# Editing a nanobody against a bacterial ABM domain-containing protein

The target, a bacterial ABM domain-containing protein: MFLVIWKFEINEKLQKEFEELYGQNGKWVKLFKNDNSYIKTELIKDISQPNIYVTIDHWKSKSIYEKFLKESKVQFEIIDQEGEGLTKSEIKIGWFETLENI

The starting nanobody, numbered sequentially rather than by an antibody scheme: QVQLVESGGGLVQPGGSLRLSCAASGFTFSNRDMGWFRQDPGKEREFVAALEASNGNTAYADSVKGRFTISRDNAKNTLYLQMNNPKPEDTAVYYCARLLAFATGWSEEFFDYWGQGTQVTVSS

Predicted structure:
């Protein structure tokens, strides 16, 4: 399983808009669901820092995710532009693979 | 409007040095991964270097490792390429580019905005 993890500091005045765009019914998840290798997105909030959010996107493999990005580049750009200004910072935590035989 | 404007190109002697600059505007520069590509006329663009915004990690093409250094100044919204010990084969148009959000690699196809390019010519 391949994971993409991001951390966001949001603009407090735009919390509802951020949650709408990045949440389960938002445009990001709707776009990702067009590919069979997409599994799920978790949008989570830091208990101690209410303006801090993390997304965890679950995909079957890195190579299929990369193919999806190439094919959907225009849609990624459009949604990315819609989200401009919702966040004060966006930090890529990284790309991860689950360990199978631990 | 996203804009990337390269500058600092020109003629340089082999073994000398040159620093390219890329002025960025229209987006939150400090949030975005950035890269440099180069191209000879009639050929495909070639990856040169990339810099991750979150952690400062760099990647370089093998042909430039140890000679070129990518860096950024977030206060100036500027990306840099320091070119040390340039060779004649480094002659090209150099492009600054911004990585698409959520991209996981440095393939040319993952970059969504490009500058106009700046010519670098290495001669004796």
């Amino acid at each position: 399983m391949f994971l993409v993890i991001w951390k966001f500091e949001i603009n407090e005045k735009l919390q509802k808009e951020f949650e709408e765009l990045y949440g389960q019914n938002g445009k990001w998840v709707k776009l990702f669901k067009n590919d069979n290798s997409y599994i799920k997105t978790e949008l989570i909030k830091d208990i101690s820092q209410p303006n801090i959010y993390v997304t965890i996107d679950h995909w079957k493999s890195k190579s299929i995710y990369e193919k999806f990005l190439k094919e959907s580049k225009v849609q990624f750009e459009i949604i990315d532009q819609e989200g401009e200004g919702l966040t004060k910072s966006e930090i890529k935590i990284g790309w991860f693979e689950t360990l199978e035989n631990i | 409007q996203v804009q990337l404007v390269e500058s600092g190109g020109g003629l340089v002697q082999p073994g000398g040095s040159l620093r390219l600059s890329c002025a960025a505007s229209g987006f939150t520069f400090s949030n975005r991964d950035m890269g440099w590509f180069r191209q000879d006329p009639g050929k495909e663009r070639e990856f040169v270097a990339a810099l991750e915004a979150s952690n400062g990690n760099t990647a370089y093409a093998d042909s430039v490792k140890g000679r070129f250094t990518i860096s950024r100044d977030n206060a100036k919204n500027t990306l840099y390429l320091q070119m040390n010990n340039p060779k004649p084969e480094d002659t090209a148009v150099y492009y600054c580019a911004r990585l698409l959000a959520f991209a996981t690699g440095w393939s040319e196809e993952f970059f969504d905005y490009w500058g106009q390019g700046t010519q670098v010519t290495v001669s004796s």

All structures and binding outcomes here were predicted by computation, and none was measured in an experiment.

## D33F and A103R

The mutant carrying D33F and A103R ranked far lower than the starting design. Binder D33, in CDR1, had formed a salt bridge with target K92, while A103, in CDR3, had only grazed target L69, K92 and W95. The mutant could not be placed reliably, so its contacts were unknown. Either larger side chain may have crowded the interface.

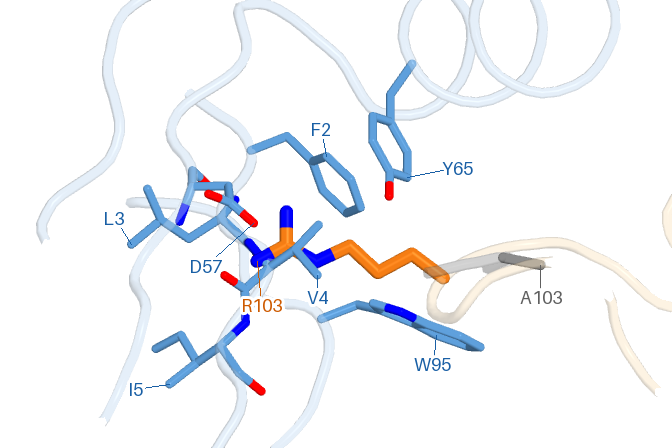
A103R, overlaid on the earlier design's pose near target F2, V4, Y65 and W95, with the old side chain gray, the new one orange and target residues blue. Only one of the repeated predictions is pictured each time, with dashes for its possible hydrogen bonds; some don't hold up in repeat predictions, and the text doesn't count them.

## N31L and G105S

Together, N31L and G105S were predicted to destabilize the starting complex. Binder N31, in CDR1, had rested against target S89 and E90 and hydrogen-bonded to the E90 backbone, while G105, in CDR3, had brushed target W95. No dependable arrangement emerged for the mutant. Leucine's side chain cannot hydrogen-bond, and serine restricts a loop more than glycine, so either edit could have contributed.

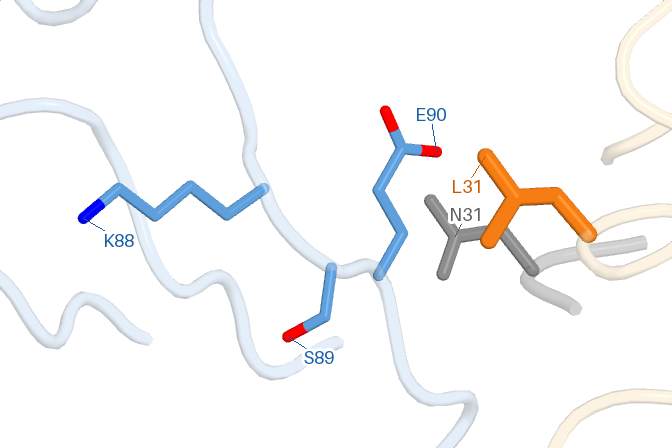
N31L beside target K88, S89 and E90.

## R32L and F102W

Combining R32L with F102W gave a mutant that ranked far below the start. Binder R32, in CDR1, had made a salt bridge with target D80. F102, in CDR3, had nestled among target W6, W28 and F76, its backbone hydrogen-bonded to target Y65. The mutant's placement was uncertain, leaving both the lost charge and the larger ring as possible causes.

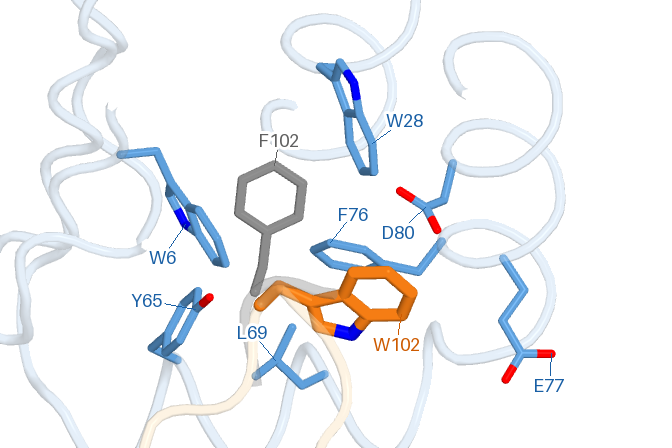
F102W among target W6, W28, Y65 and F76.

## S107W

S107W left the ranking essentially unchanged and was not kept. Neither serine nor tryptophan at this CDR3 position held a lasting contact with the target, so the large ring apparently had little to bury itself against. Elsewhere, binder L100 and T104 gained contacts with target L69 and E66, respectively, while binder R98 lost its salt bridge to target D80.

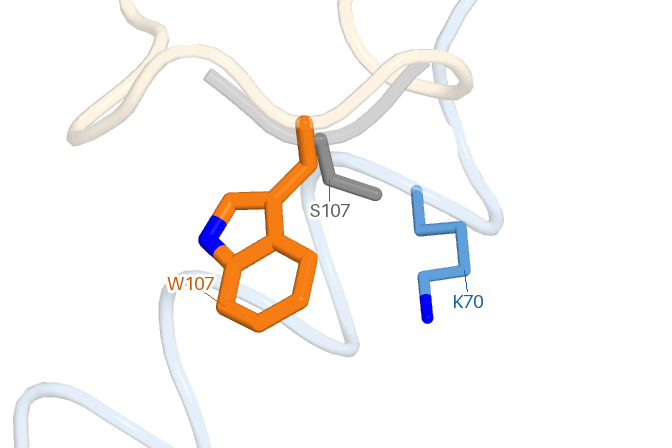
S107W with target K70.

## A103G

With A103G, the design ranked lower than the start. The alanine had made only glancing contact with target L69, K92 and W95, yet without its methyl group the binder had no reliable placement. Those light contacts explained little, although glycine may have made CDR3 too flexible.

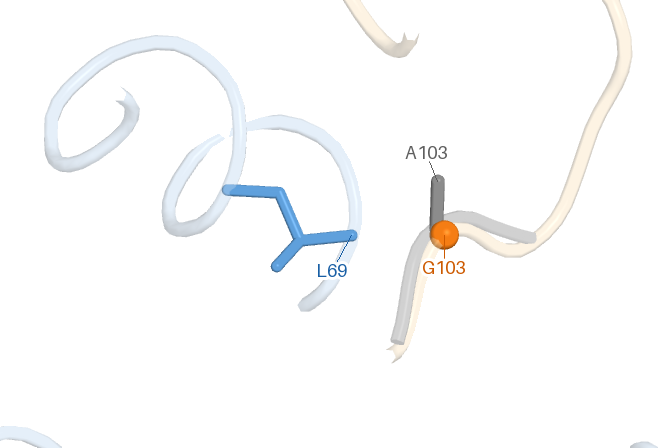
A103G near target L69.

## F102Q

The F102Q mutant ranked about level with the start, which remained the best design so far. Glutamine lost phenylalanine's contact with target W6 but still lay against W28 and F76 and kept the backbone hydrogen bond to Y65. Binder L100 traded target K73 for L69, and binder R98 lost its bridge to target D80. An aromatic ring therefore seemed dispensable here, perhaps because a flat amide can also lie against aromatic faces.

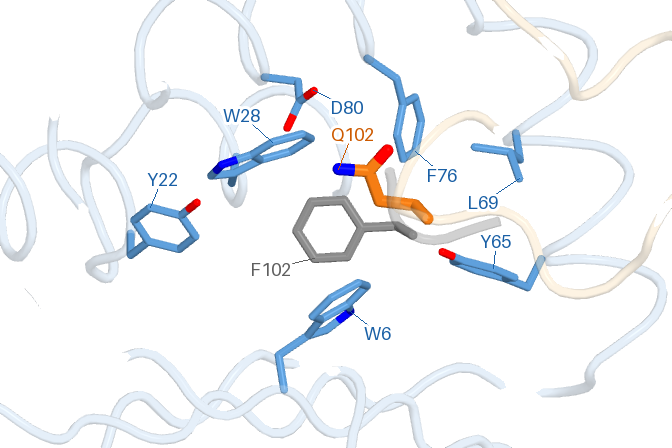
F102Q among target W6, W28, Y65 and F76.

## A103L

A103L was predicted to destabilize the starting complex greatly. Where alanine had skimmed target L69, K92 and W95, leucine yielded no trustworthy arrangement. Together with the glycine result, this suggested a position with little spare room that also benefited from alanine's restraint on the backbone.

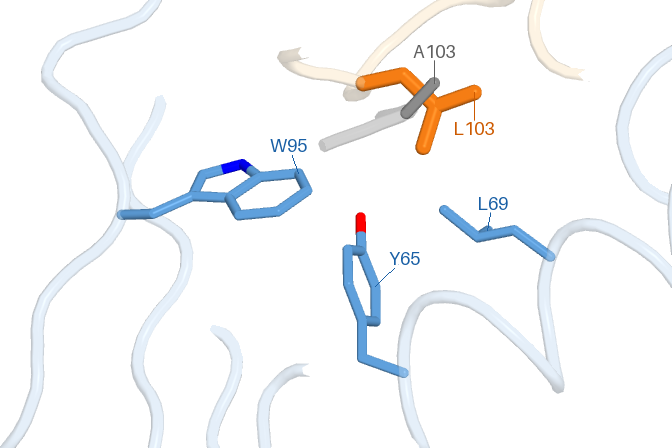
A103L near target Y65, L69 and W95.

## D112S

The D112S mutant ranked far higher than the start and became the best design so far. Binder D112, in CDR3, had held its negative charge close to target E77 and D80. Serine stayed against E77 and hydrogen-bonded to it, so the gain probably came from replacing repulsion with a neutral donor.

Binder L100 and T104 also gained contacts with target L69 and E66. The improvement came despite the loss of hydrogen bonds from binder N31 and S54 to the target backbone, and of the contact between binder F110 and target K70.

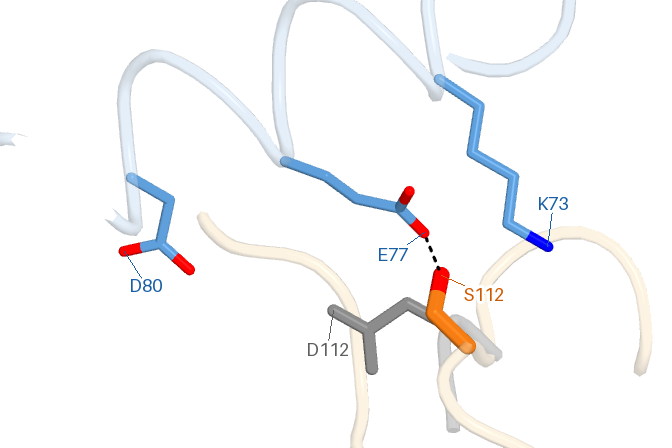
D112S beside target K73, E77 and D80.

## L100Y

Added to the D112S design, L100Y lowered the ranking and was dropped. This CDR3 leucine had leaned on the target's helical residues L69, K73 and E77. Tyrosine reached F76 instead of E77 and hydrogen-bonded to the L69 backbone. Other contacts appeared too, but binder A101 and S112 no longer fitted against target D80 and E77. The rigid ring may have displaced its neighbours at a cost that new hydrogen bonds did not repay.

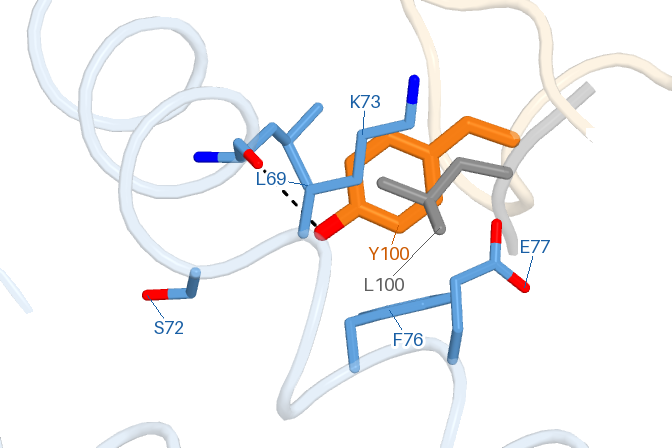
L100Y among target L69, K73, F76 and E77.

## L100M and S107E

The pair L100M and S107E was predicted to stabilize the complex relative to the D112S design, and both edits were carried forward. Methionine met target L69, K73 and F76, as tyrosine had, but its flexible chain may have fitted more easily. Binder position 107, previously unengaged, formed a salt bridge with target K70, though near the like-charged E66.

Binder R98 also gained a salt bridge to target E77, F110 regained target K70, and S112 hydrogen-bonded to target K73. Neither edit was tried alone, so the credit could not be divided.

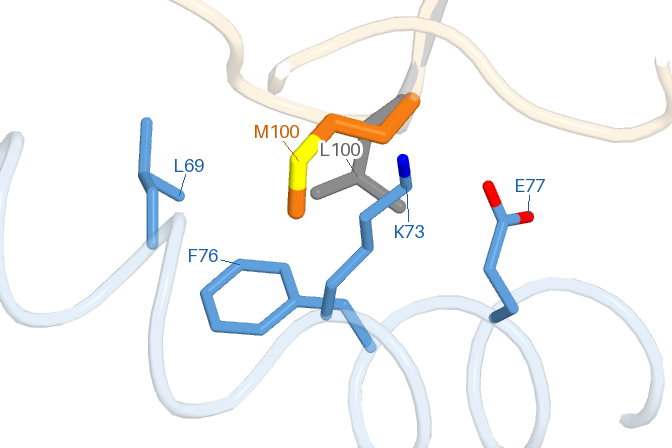
L100M among target L69, K73, F76 and E77.

## S54A and F110L

A mutant with S54A and F110L ranked lower than the best design so far. In CDR2, alanine preserved serine's contact with target I91. In CDR3, phenylalanine had spanned target E66, L69 and K70, whereas leucine reached only K70. That reduced coverage was a plausible cause, but the salt bridge from binder E52 to target K92 also vanished, and the nearby S54A could have contributed.

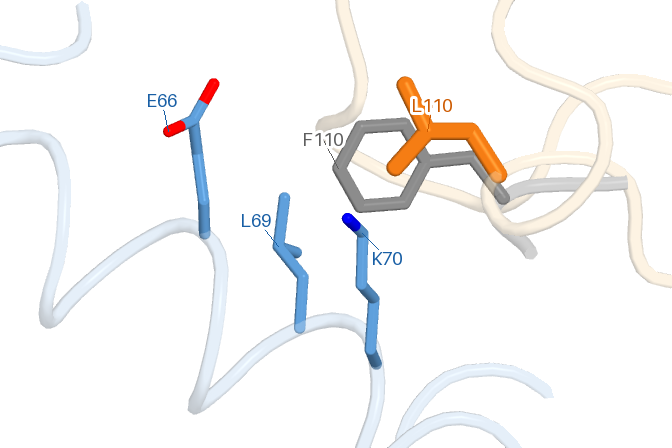
F110L beside target E66, L69 and K70.

## N31Q and F111Y

N31Q with F111Y ranked far below the best design so far. Binder N31 had touched target S89, while the longer glutamine hydrogen-bonded to the backbone of target T87 and K88. In CDR3, position 111 kept its backbone hydrogen bond to target K73, but neighbouring S112 lost its own bond to that lysine. These modest changes did not explain so large a drop.

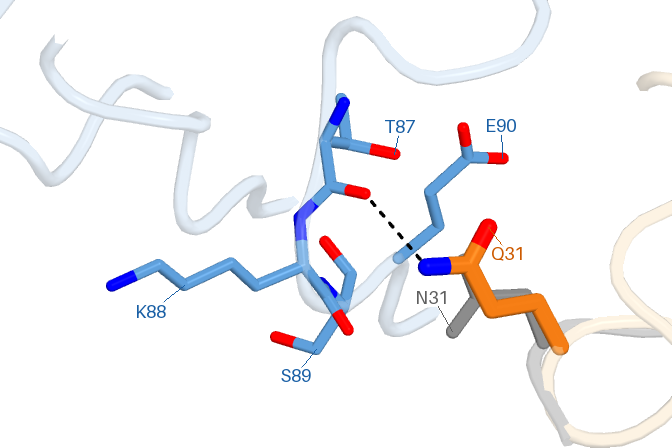
N31Q alongside target T87, K88, S89 and E90.

## T28K and R98S

Introducing T28K and R98S was predicted to destabilize the complex strongly, and neither was kept. In CDR1, lysine lost threonine's side-chain hydrogen bond to target E84, kept the backbone one and reached the backbone of target T87. In CDR3, R98 had formed salt bridges with target E77 and D80, whereas serine made no persistent contact. Removing a positive charge from this acidic patch probably hurt, even though binder R32 picked up E77, but the effect was not separated from that of T28K.

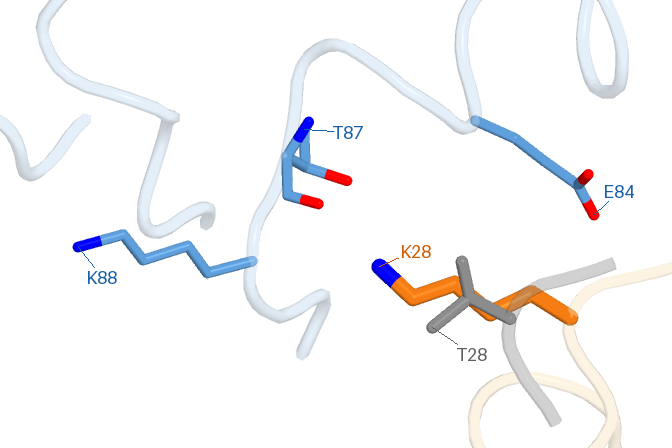
T28K near target E84, T87 and K88.

## M100V and Y113L

The mutant combining M100V and Y113L, both in CDR3, ranked lower than the best design so far. Valine retained methionine's partners, target L69, K73 and F76, while leucine gave up tyrosine's contact with target E77. Binder R98 also lost its bridge to target D80, and S112 its bond to target K73. Either the short, branched valine or the missing ring could have unsettled this polar network.

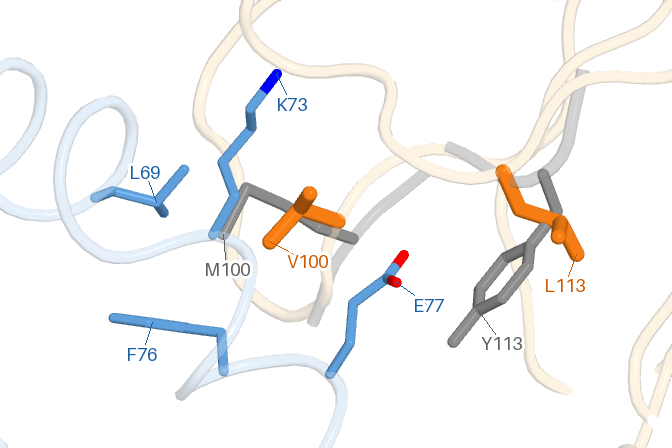
M100V and Y113L with target L69, K73, F76 and E77.

## F27Y and F102I

F27Y and F102I together lowered the ranking and were set aside. Binder position 27, in CDR1, scarcely reached target E84 with either ring. Isoleucine at 102 kept target W6, F76 and the hydrogen bond to Y65, and added nonpolar contacts with V4, Y65 and L69, but lost W28. Since the tolerated glutamine had retained W28, that contact may have mattered, though F27Y could not be excluded.

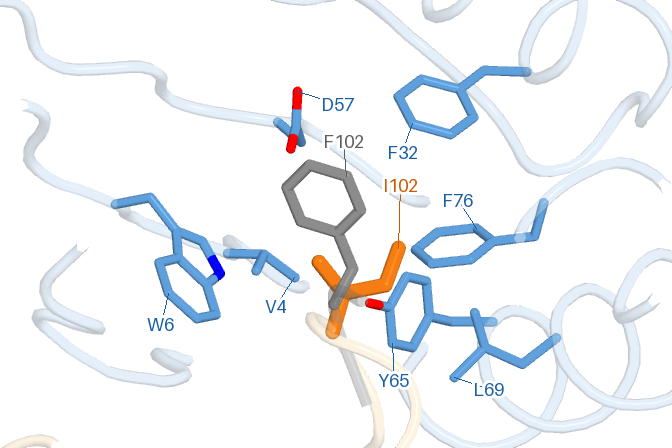
F102I among target V4, W6, Y65, L69 and F76.

## D33T and S54G

With D33T and S54G, the mutant ranked higher than the best design so far, and both edits were kept. By this stage binder D33 only grazed target K92, and threonine made no lasting contact. Glycine at 54 retained just a trace of serine's contact with target I91. The gains appeared at binder N31, which hydrogen-bonded to the side chain and backbone of target T87 and settled against E90. One or both edits may thus have acted indirectly, by letting the loops shift.

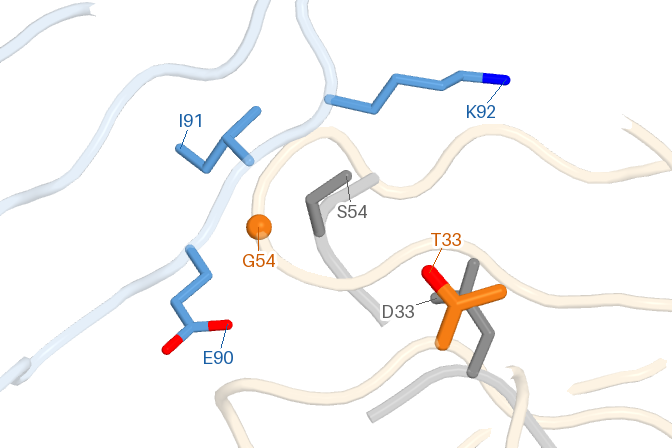
S54G and D33T near target E90, I91 and K92.

## The resulting design

The best design overall carried D33T, S54G, L100M, S107E and D112S. It ranked far higher than the start, and its interface was predicted with confidence.

Its sequence: QVQLVESGGGLVQPGGSLRLSCAASGFTFSNRTMGWFRQDPGKEREFVAALEAGNGNTAYADSVKGRFTISRDNAKNTLYLQMNNPKPEDTAVYYCARLMAFATGWEEEFFSYWGQGTQVTVSS

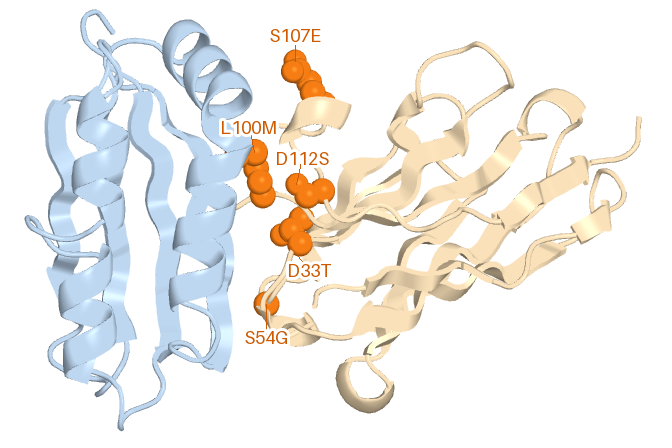
The whole final complex, with the target pale blue, the binder pale orange and side chains that differ from the start as orange spheres.

## What this target wants from a binder

The predictions most clearly favored respecting the acidic patch at target E77 and D80. A small neutral hydrogen-bond donor suited binder position 112, alongside arginines at 32 and 98. Acidic binder residues sat opposite lysines instead, with E52 facing target K92 and E107 facing K70.

CDR3 carried most of the modelled nonpolar contact. The favored arrangement had flexible M100 against target L69, K73 and F76, aromatic F110 across target E66, L69 and K70, and T104 against target F2, Y65 and W95. Binder position 102 accepted phenylalanine or glutamine against target W28 and F76, while 103 preferred alanine. In CDR1, polar T28 and N31 supplied hydrogen bonds to target E84 and T87.

Single edits argued against a negative charge at binder position 112, tyrosine at 100, and either glycine or a bulky side chain at 103. Less certainly, because the edits came in pairs, the predictions also disfavored removing either arginine, replacing N31, putting tryptophan or isoleucine at 102, or giving up the rings at 110 and 113.